Engineer: The target is a BPL/LPL catalytic domain-containing protein from Alphaproteobacteria.

Target sequence: MARPRKAPAATPKINAPREKKMSLSFATAQKIVTDAVETAGSQGVGVAVVVVDRGGRVVASARADGVGYINLDIAERKAVASANFGAPTLGVLEMAKGDAALYASVIGDASLSILPGGMPIMIEGQPAGAVGIAGGHYSQDHAIAETVVGRLAHD

Starting minibinder: MKIKLYMAKKEVEVDGKKYTVYFLLAEDEETGEATLNIIAVDKETGKIAGYFQLEVEREDVELE

Here is the predicted structure of the unmutated complex.
Amino acid sequence: MARPRKAPAATPKINAPREKKMSLSFATAQKIVTDAVETAGSQGVGVAVVVVDRGGRVVASARADGVGYINLDIAERKAVASANFGAPTLGVLEMAKGDAALYASVIGDASLSILPGGMPIMIEGQPAGAVGIAGGHYSQDHAIAETVVGRLAHD
Amino acid sequence: MKIKLYMAKKEVEVDGKKYTVYFLLAEDEETGEATLNIIAVDKETGKIAGYFQLEVEREDVELE
Repeated sequence: MARPRKAPAATPKINAPREKKMSLSFATAQKIVTDAVETAGSQGVGVAVVVVDRGGRVVASARADGVGYINLDIAERKAVASANFGAPTLGVLEMAKGDAALYASVIGDASLSILPGGMPIMIEGQPAGAVGIAGGHYSQDHAIAETVVGRLAHD
Repeated sequence: MKIKLYMAKKEVEVDGKKYTVYFLLAEDEETGEATLNIIAVDKETGKIAGYFQLEVEREDVELE
């Protein structure tokens, strides 16, 4: 009789990582922040939007008229978190809820926010950075980010 | 964009210092393109010590 399997015991095996470099151009980042502000505005939501590269460095930002400047800081932290974790901050938050040590580590890091509104930017299916949105309700921030990034797949 | 997330973790020790290493795999469900994101947390301080990201083929990663 086989022993019960222990899961998840695995260190990931990484056989042949691919050498792909997808840089985020300023032109693309500028389109993303503009599209996000406009998309949010069409829904009556004022937002701040920050786009970072794969290293978490700001490439472009925008703050809709009348939106408090603190939302730029929050948006940047969401973008940095999404770039570093390679996932939507909504997803990271759900994962971290199940791991108290991870959650505490993220909360203790002033450069990060895993509140919804951060989304990886994918170009030709490859990570190129992330966008962060703040100013609406967290569900709106996430939905706007998802919509705007999703439009890149159509271009 | 439809991204599926998986997470695994492992305790490691390097020169007497202990870390929890998180492996967060993000997979595009339509294309199968994936990234493996590695987050190291210092167990003594609780601070994130580093990040590393690899573009991978989903079949090249086993999270058992």

Analyst: All structures and binding outcomes here are computed predictions, not measurements.

Engineer: What does G46L do in a loop of the binder?

Analyst: Predicted binding is improved, and this mutant becomes the parent sequence. Leucine keeps glycine's backbone hydrogen bond to target S105, while binder L54 loses its packing against target I14. These contacts don't explain the gain.

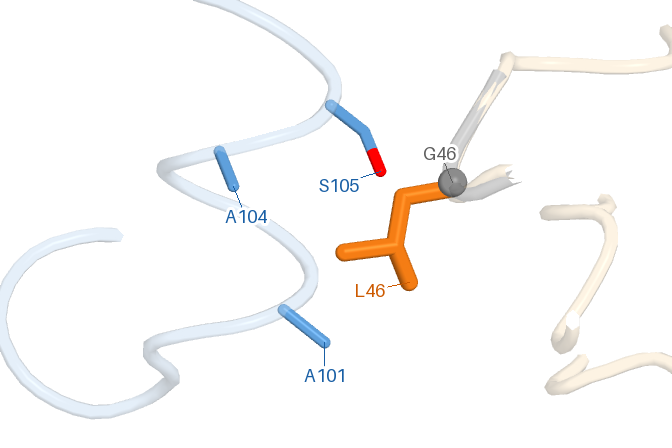
G46L is shown near target A101, A104 and S105, with old side chains gray, new ones orange and target residues blue in the close-ups. The close-ups each come from a single predicted structure, whose polar contacts are dashed; the description keeps to bonds found in a majority of the models.

Engineer: What about M7R, on the first strand?

Analyst: It is predicted to weaken binding severely. Methionine lies against target M95 and L102, whereas the mutant cannot be placed reliably on the target. A charged side chain probably suits that nonpolar patch poorly.

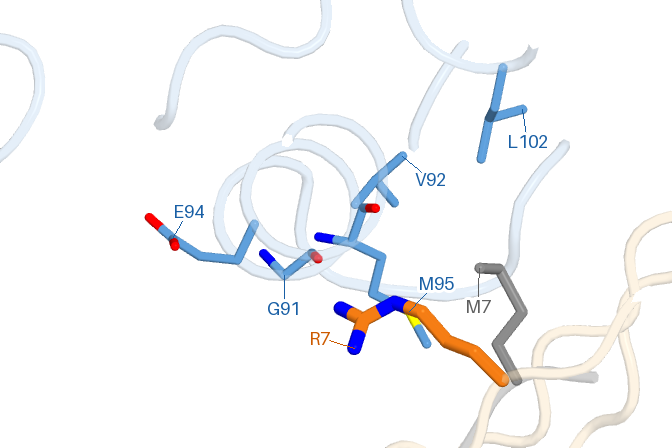
M7R is overlaid on the parent's pose beside target G91, V92, E94, M95 and L102.

Engineer: And F23Y, on the second strand?

Analyst: Predicted binding is essentially unchanged, so the parent sequence stays. Tyrosine rests against target P12 where phenylalanine has no consistent partner, but binder I3 loses contact with target P120.

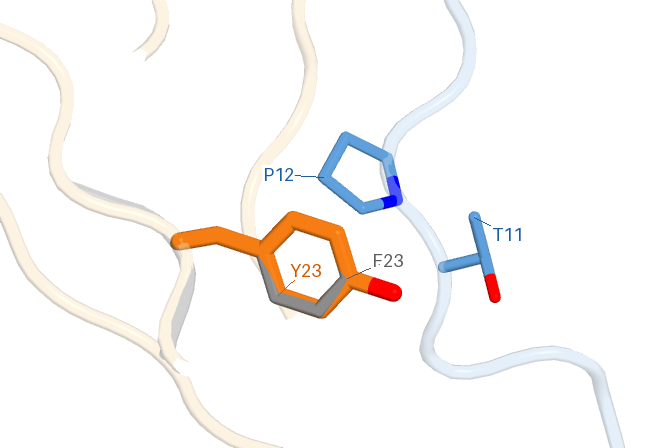
F23Y is shown near target T11 and P12, with the parent overlaid on the mutant's pose.

Engineer: How does I39A fare on the third strand?

Analyst: Predicted affinity decreases, so isoleucine is retained. It packs against target F85, and with alanine there is no dependable bound arrangement. A lone methyl group is probably too small to cover the aromatic ring.

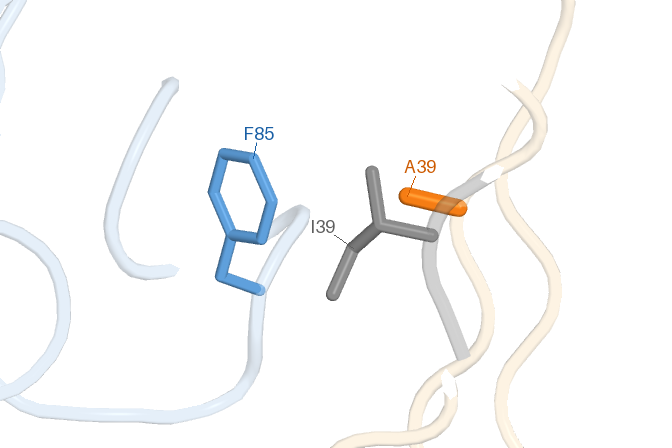
I39A is shown beside target F85.

Engineer: Suppose M7K is paired with V41S, on the third strand.

Analyst: That mutant is expected to be a much weaker binder. In the parent, M7 meets target M95 and L102, and V41 meets target S105; the mutant's placement is uncertain. Charge at position 7 may again be the trouble, but serine's contribution can't be separated.

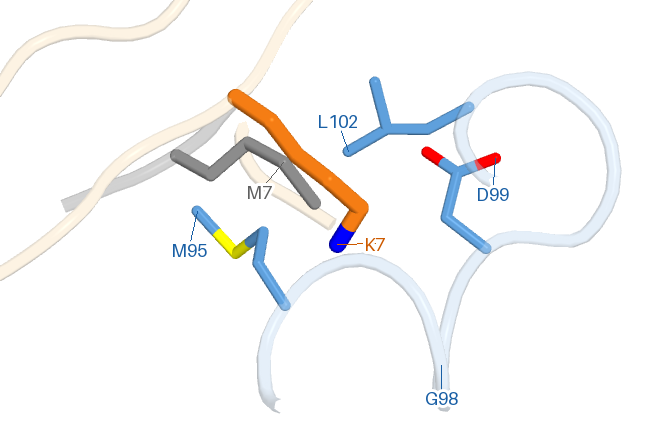
M7K is shown with target M95, G98, D99 and L102.

Engineer: Back in the loop, what happens with L46I?

Analyst: Predicted affinity is about the same, and leucine stays. The backbone hydrogen bond to target S105 gives way to packing against A101, A104 and S105 on that target helix. Either aliphatic side chain seems acceptable here.

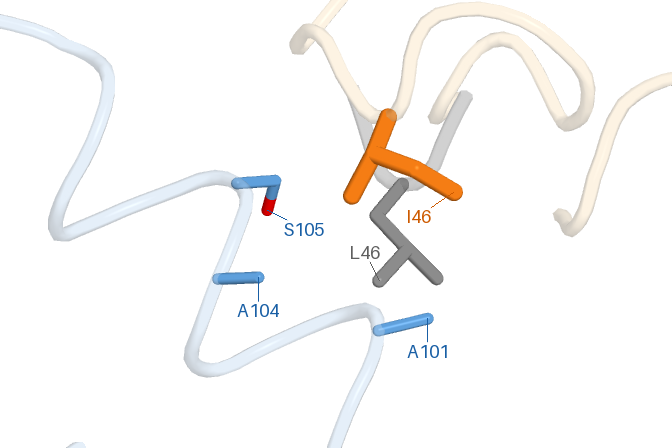
L46I is shown alongside target A101, A104 and S105.

Engineer: What does Q53I do on the fourth strand?

Analyst: It is predicted to destabilize the complex and is dropped. Glutamine hydrogen-bonds to target R54 and packs against target P127. Isoleucine only grazes those residues and target A83 and N84. Its side chain cannot form hydrogen bonds, which this polar site appears to favor.

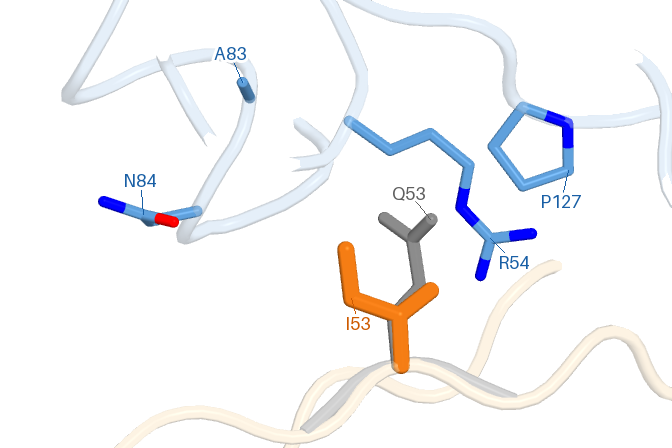
Q53I is shown near target R54, A83, N84 and P127, with the parent overlaid on the mutant's pose.

Engineer: And I3V, on the first strand?

Analyst: Predicted binding is effectively unchanged, so I3 remains. Isoleucine touches target P88 and P120, while the shorter valine reaches only P88. New contacts may compensate: binder M1 packs against target P120 and makes a backbone hydrogen bond with target E146, and binder L46 meets target A101.

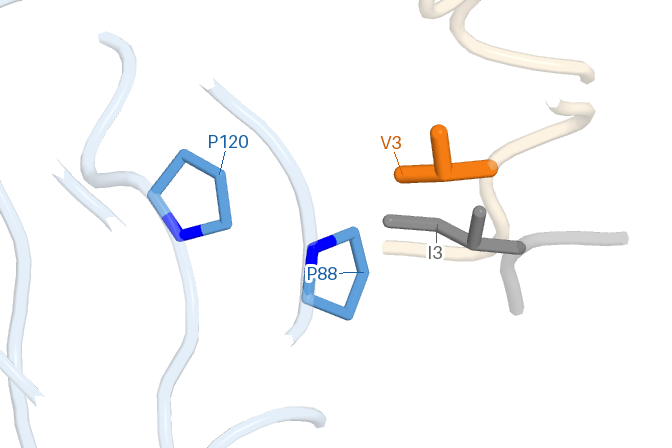
I3V is shown with target P88 and P120.

Engineer: What about Q53R and E55D together, both on the fourth strand?

Analyst: The pair is predicted to strengthen binding, and both enter the parent sequence. In place of glutamine's contacts, arginine hydrogen-bonds to target N84 and the backbones of target R54 and A83, and packs against R54 and N84. Position 55 trades packing on target P127 for a salt bridge to target R54, which may offset having two arginines close together.

The binder also shifts. Among other changes, its L24 gains target L102, and its N37 loses a hydrogen bond to the backbone of target F85. This mutant alone can't credit either substitution.

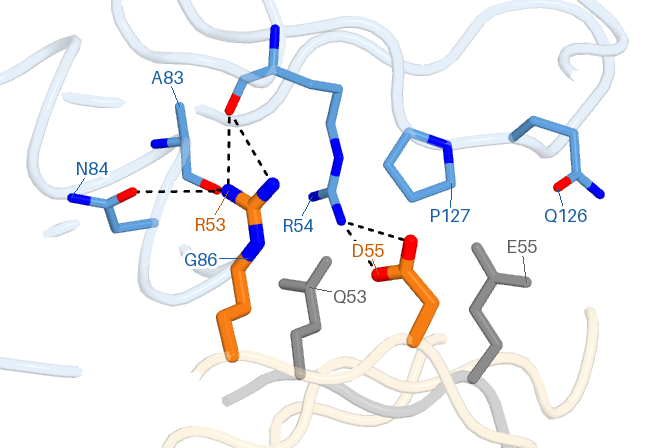
Q53R and E55D are shown among target R54, A83, N84 and P127.

Engineer: How does K9A, on the first strand, fare with L46F?

Analyst: Predicted binding is greatly reduced, and neither is kept. In the parent, K9 forms a salt bridge with target D99 and L46 leans on target A101; the mutant has no reliable pose. Alanine cannot make that bridge, and phenylalanine may crowd the helix, so either could be responsible.

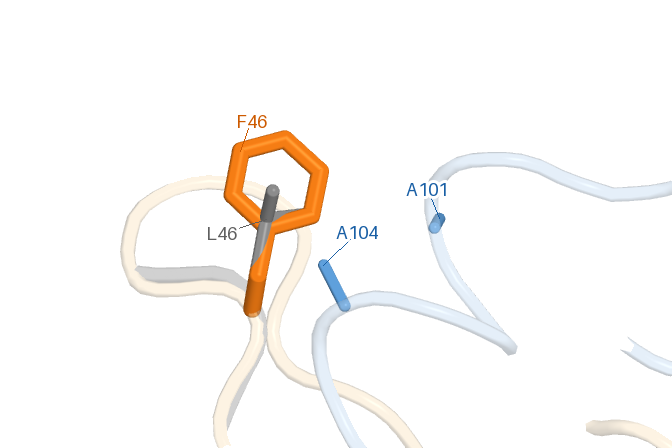
L46F is overlaid on the parent's pose near target A101 and A104.

Engineer: What does E62Q do in the binder's tail?

Analyst: This mutant is expected to be a weaker binder, so the parent sequence stands. Glutamate lies against target R5, while glutamine finds no lasting partner, although binder L24 gains target M95. Losing negative charge near the arginine may be the cost.

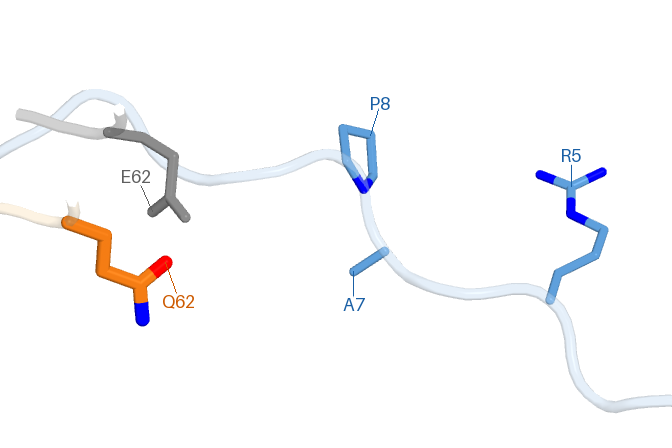
E62Q is shown near target R5, A7 and P8.

Engineer: And if F23Y, E33G, E44K and E62Q are combined?

Analyst: Predicted affinity increases, and all four are carried forward. Y23 gains packing against target T11 and P12. On the third strand, E33G gives up a salt bridge to target R18 and a hydrogen bond to target Q126, leaving only a glancing contact with R18. Loop position 44 has no consistent contact before or after. Q62 leaves target R5 and brushes target P12 and K13, while binder T35 gains target G86.

These contacts don't readily explain the result. On their own, F23Y is neutral and E62Q unfavorable, so the other substitutions or the combination may matter.

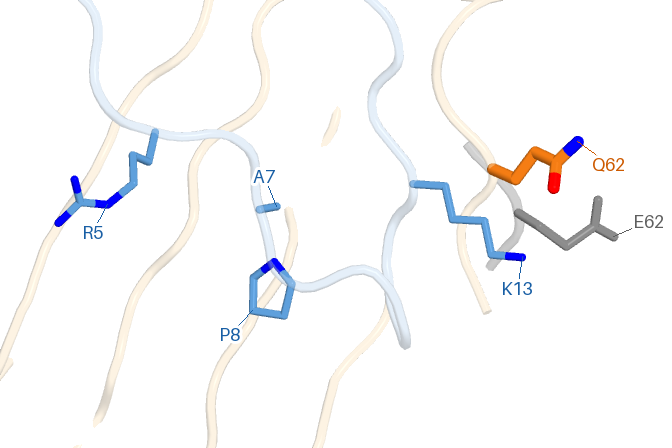
E62Q is shown with target R5, A7, P8 and K13.

Engineer: What happens on restoring glutamine with R53Q?

Analyst: Predicted binding is reduced, so arginine stays. Glutamine hydrogen-bonds to target R54 and the backbone of target A83, but lacks arginine's packing against R54 and N84. The binder shifts, gaining some contacts while its I3, L24 and A26 lose target A87, L102 and G86, respectively. With D55 held constant, this isolates a benefit from arginine, perhaps because it combines reach with hydrogen bonding.

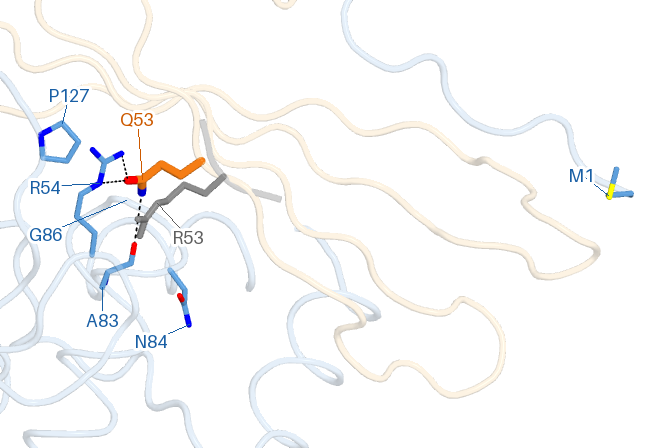
R53Q is shown among target R54, A83, N84, G86 and P127.

Engineer: What about M7I with L24T, on the second strand?

Analyst: They are predicted to destabilize the complex substantially and are set aside. The parent's M7 covers target M95, and its L24 covers target F85 and L102; no convincing pose emerges for the mutant. Both replacements branch close to the backbone, and threonine is smaller and more polar than leucine, so either might spoil the hydrophobic fit.

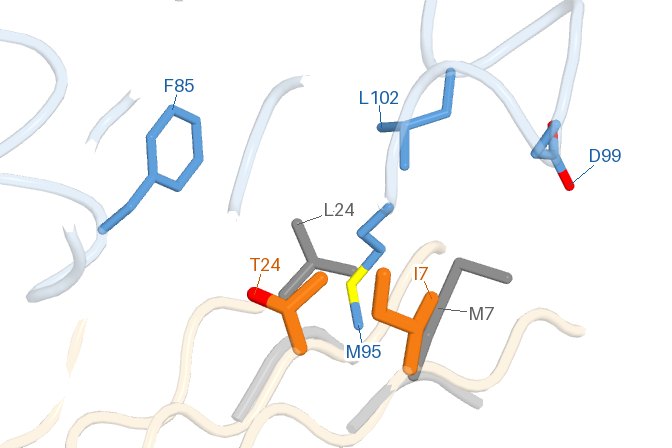
M7I and L24T are overlaid on the parent's pose beside target F85, M95, D99 and L102.

Engineer: How does Y51K fare on the fourth strand?

Analyst: It is predicted to stabilize the complex and joins the parent sequence. Tyrosine packs against target N84, whereas lysine forms a salt bridge with target D109, a plausible source of the gain. Binder N37 also gains a hydrogen bond to target N84, and target M95 exchanges contact with binder L5 for L24.

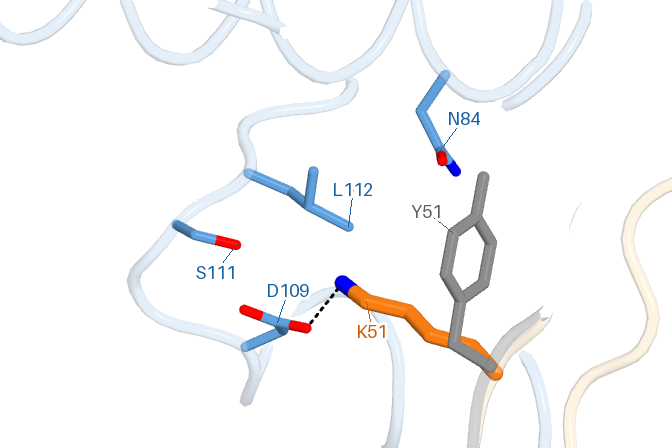
Y51K is shown near target N84, D109, S111 and L112.

Engineer: What do M1W, E13W, L54Y and D55E do together?

Analyst: Predicted affinity decreases, and none is kept. At the binder's N terminus, methionine nestles against target M119, P120 and M122, while tryptophan merely skims target E146. W13, on the first strand, gains target P4. On the fourth strand, Y54 loses leucine's faint contact with target I14, and E55 preserves the salt bridge to target R54 and backbone hydrogen bond with target R18. Binder V56 loses its own backbone hydrogen bond to R18. The lost contacts may outweigh the new one, but no single cause is isolated.

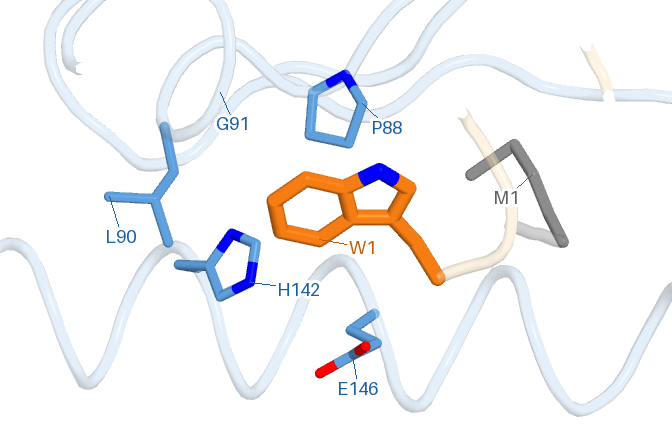
M1W is shown near target P88, L90, H142 and E146, with the parent overlaid on the mutant's pose.

Engineer: And Y22W, on the second strand, with R53A?

Analyst: The pair is predicted to weaken binding sharply, leaving the mutant's position unresolved. The parent's Y22 packs against target D99 and L102, hydrogen-bonding to D99 and the L102 backbone. Tryptophan is bulkier and lacks the hydroxyl, while alanine cannot reproduce arginine's contacts with target R54, A83 and N84. Either loss could matter, and the parent sequence stays.

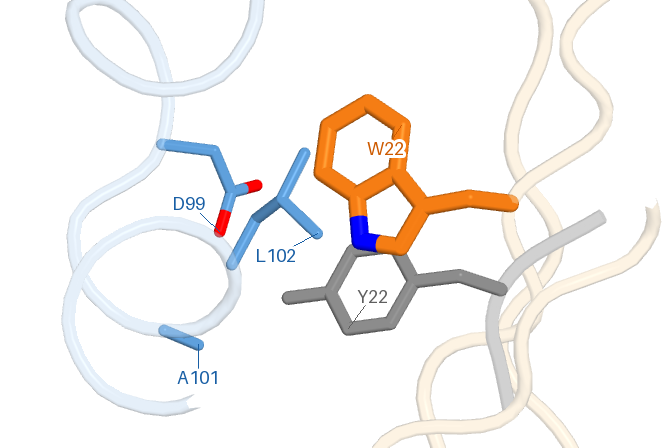
Y22W is shown beside target D99, A101 and L102.

Engineer: Which design is best overall?

Analyst: The one carrying F23Y, E33G, E44K, G46L, Y51K, Q53R, E55D and E62Q. It is expected to be a much stronger binder than the starting design, and its interface is modelled with confidence.

Its sequence is: MKIKLYMAKKEVEVDGKKYTVYYLLAEDEETGGATLNIIAVDKKTLKIAGKFRLDVEREDVQLE

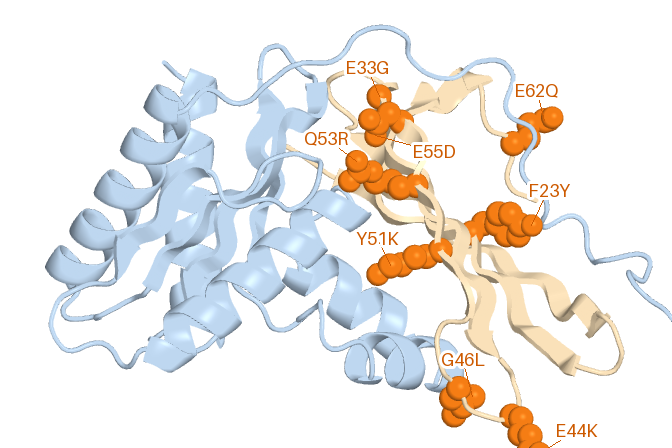
The whole final complex is shown with the target pale blue, the binder pale orange and side chains that differ from the start as orange spheres.

Engineer: What does this target want from a binder?

Analyst: The predictions favor a nonpolar center, with binder M7, L24 and I39 covering target F85, M95 and L102. Around it they favor matched polar groups: binder K9 and Y22 at target D99, lysine at 51 for target D109, arginine at 53 for the backbones of target R54 and A83, and an acidic residue at 55 for the charge on R54. Single substitutions support the choices at 7, 39, 51 and 53; the others rest on contacts and combined mutants.

Conservative swaps at binder positions 3, 23 and 46 appear tolerated. The predictions argue against positive charge at 7, shrinking 39 to alanine, or placing an aliphatic side chain at 53. Less certainly, they also disfavor a small polar residue at 24 and tryptophan at 1 or 22.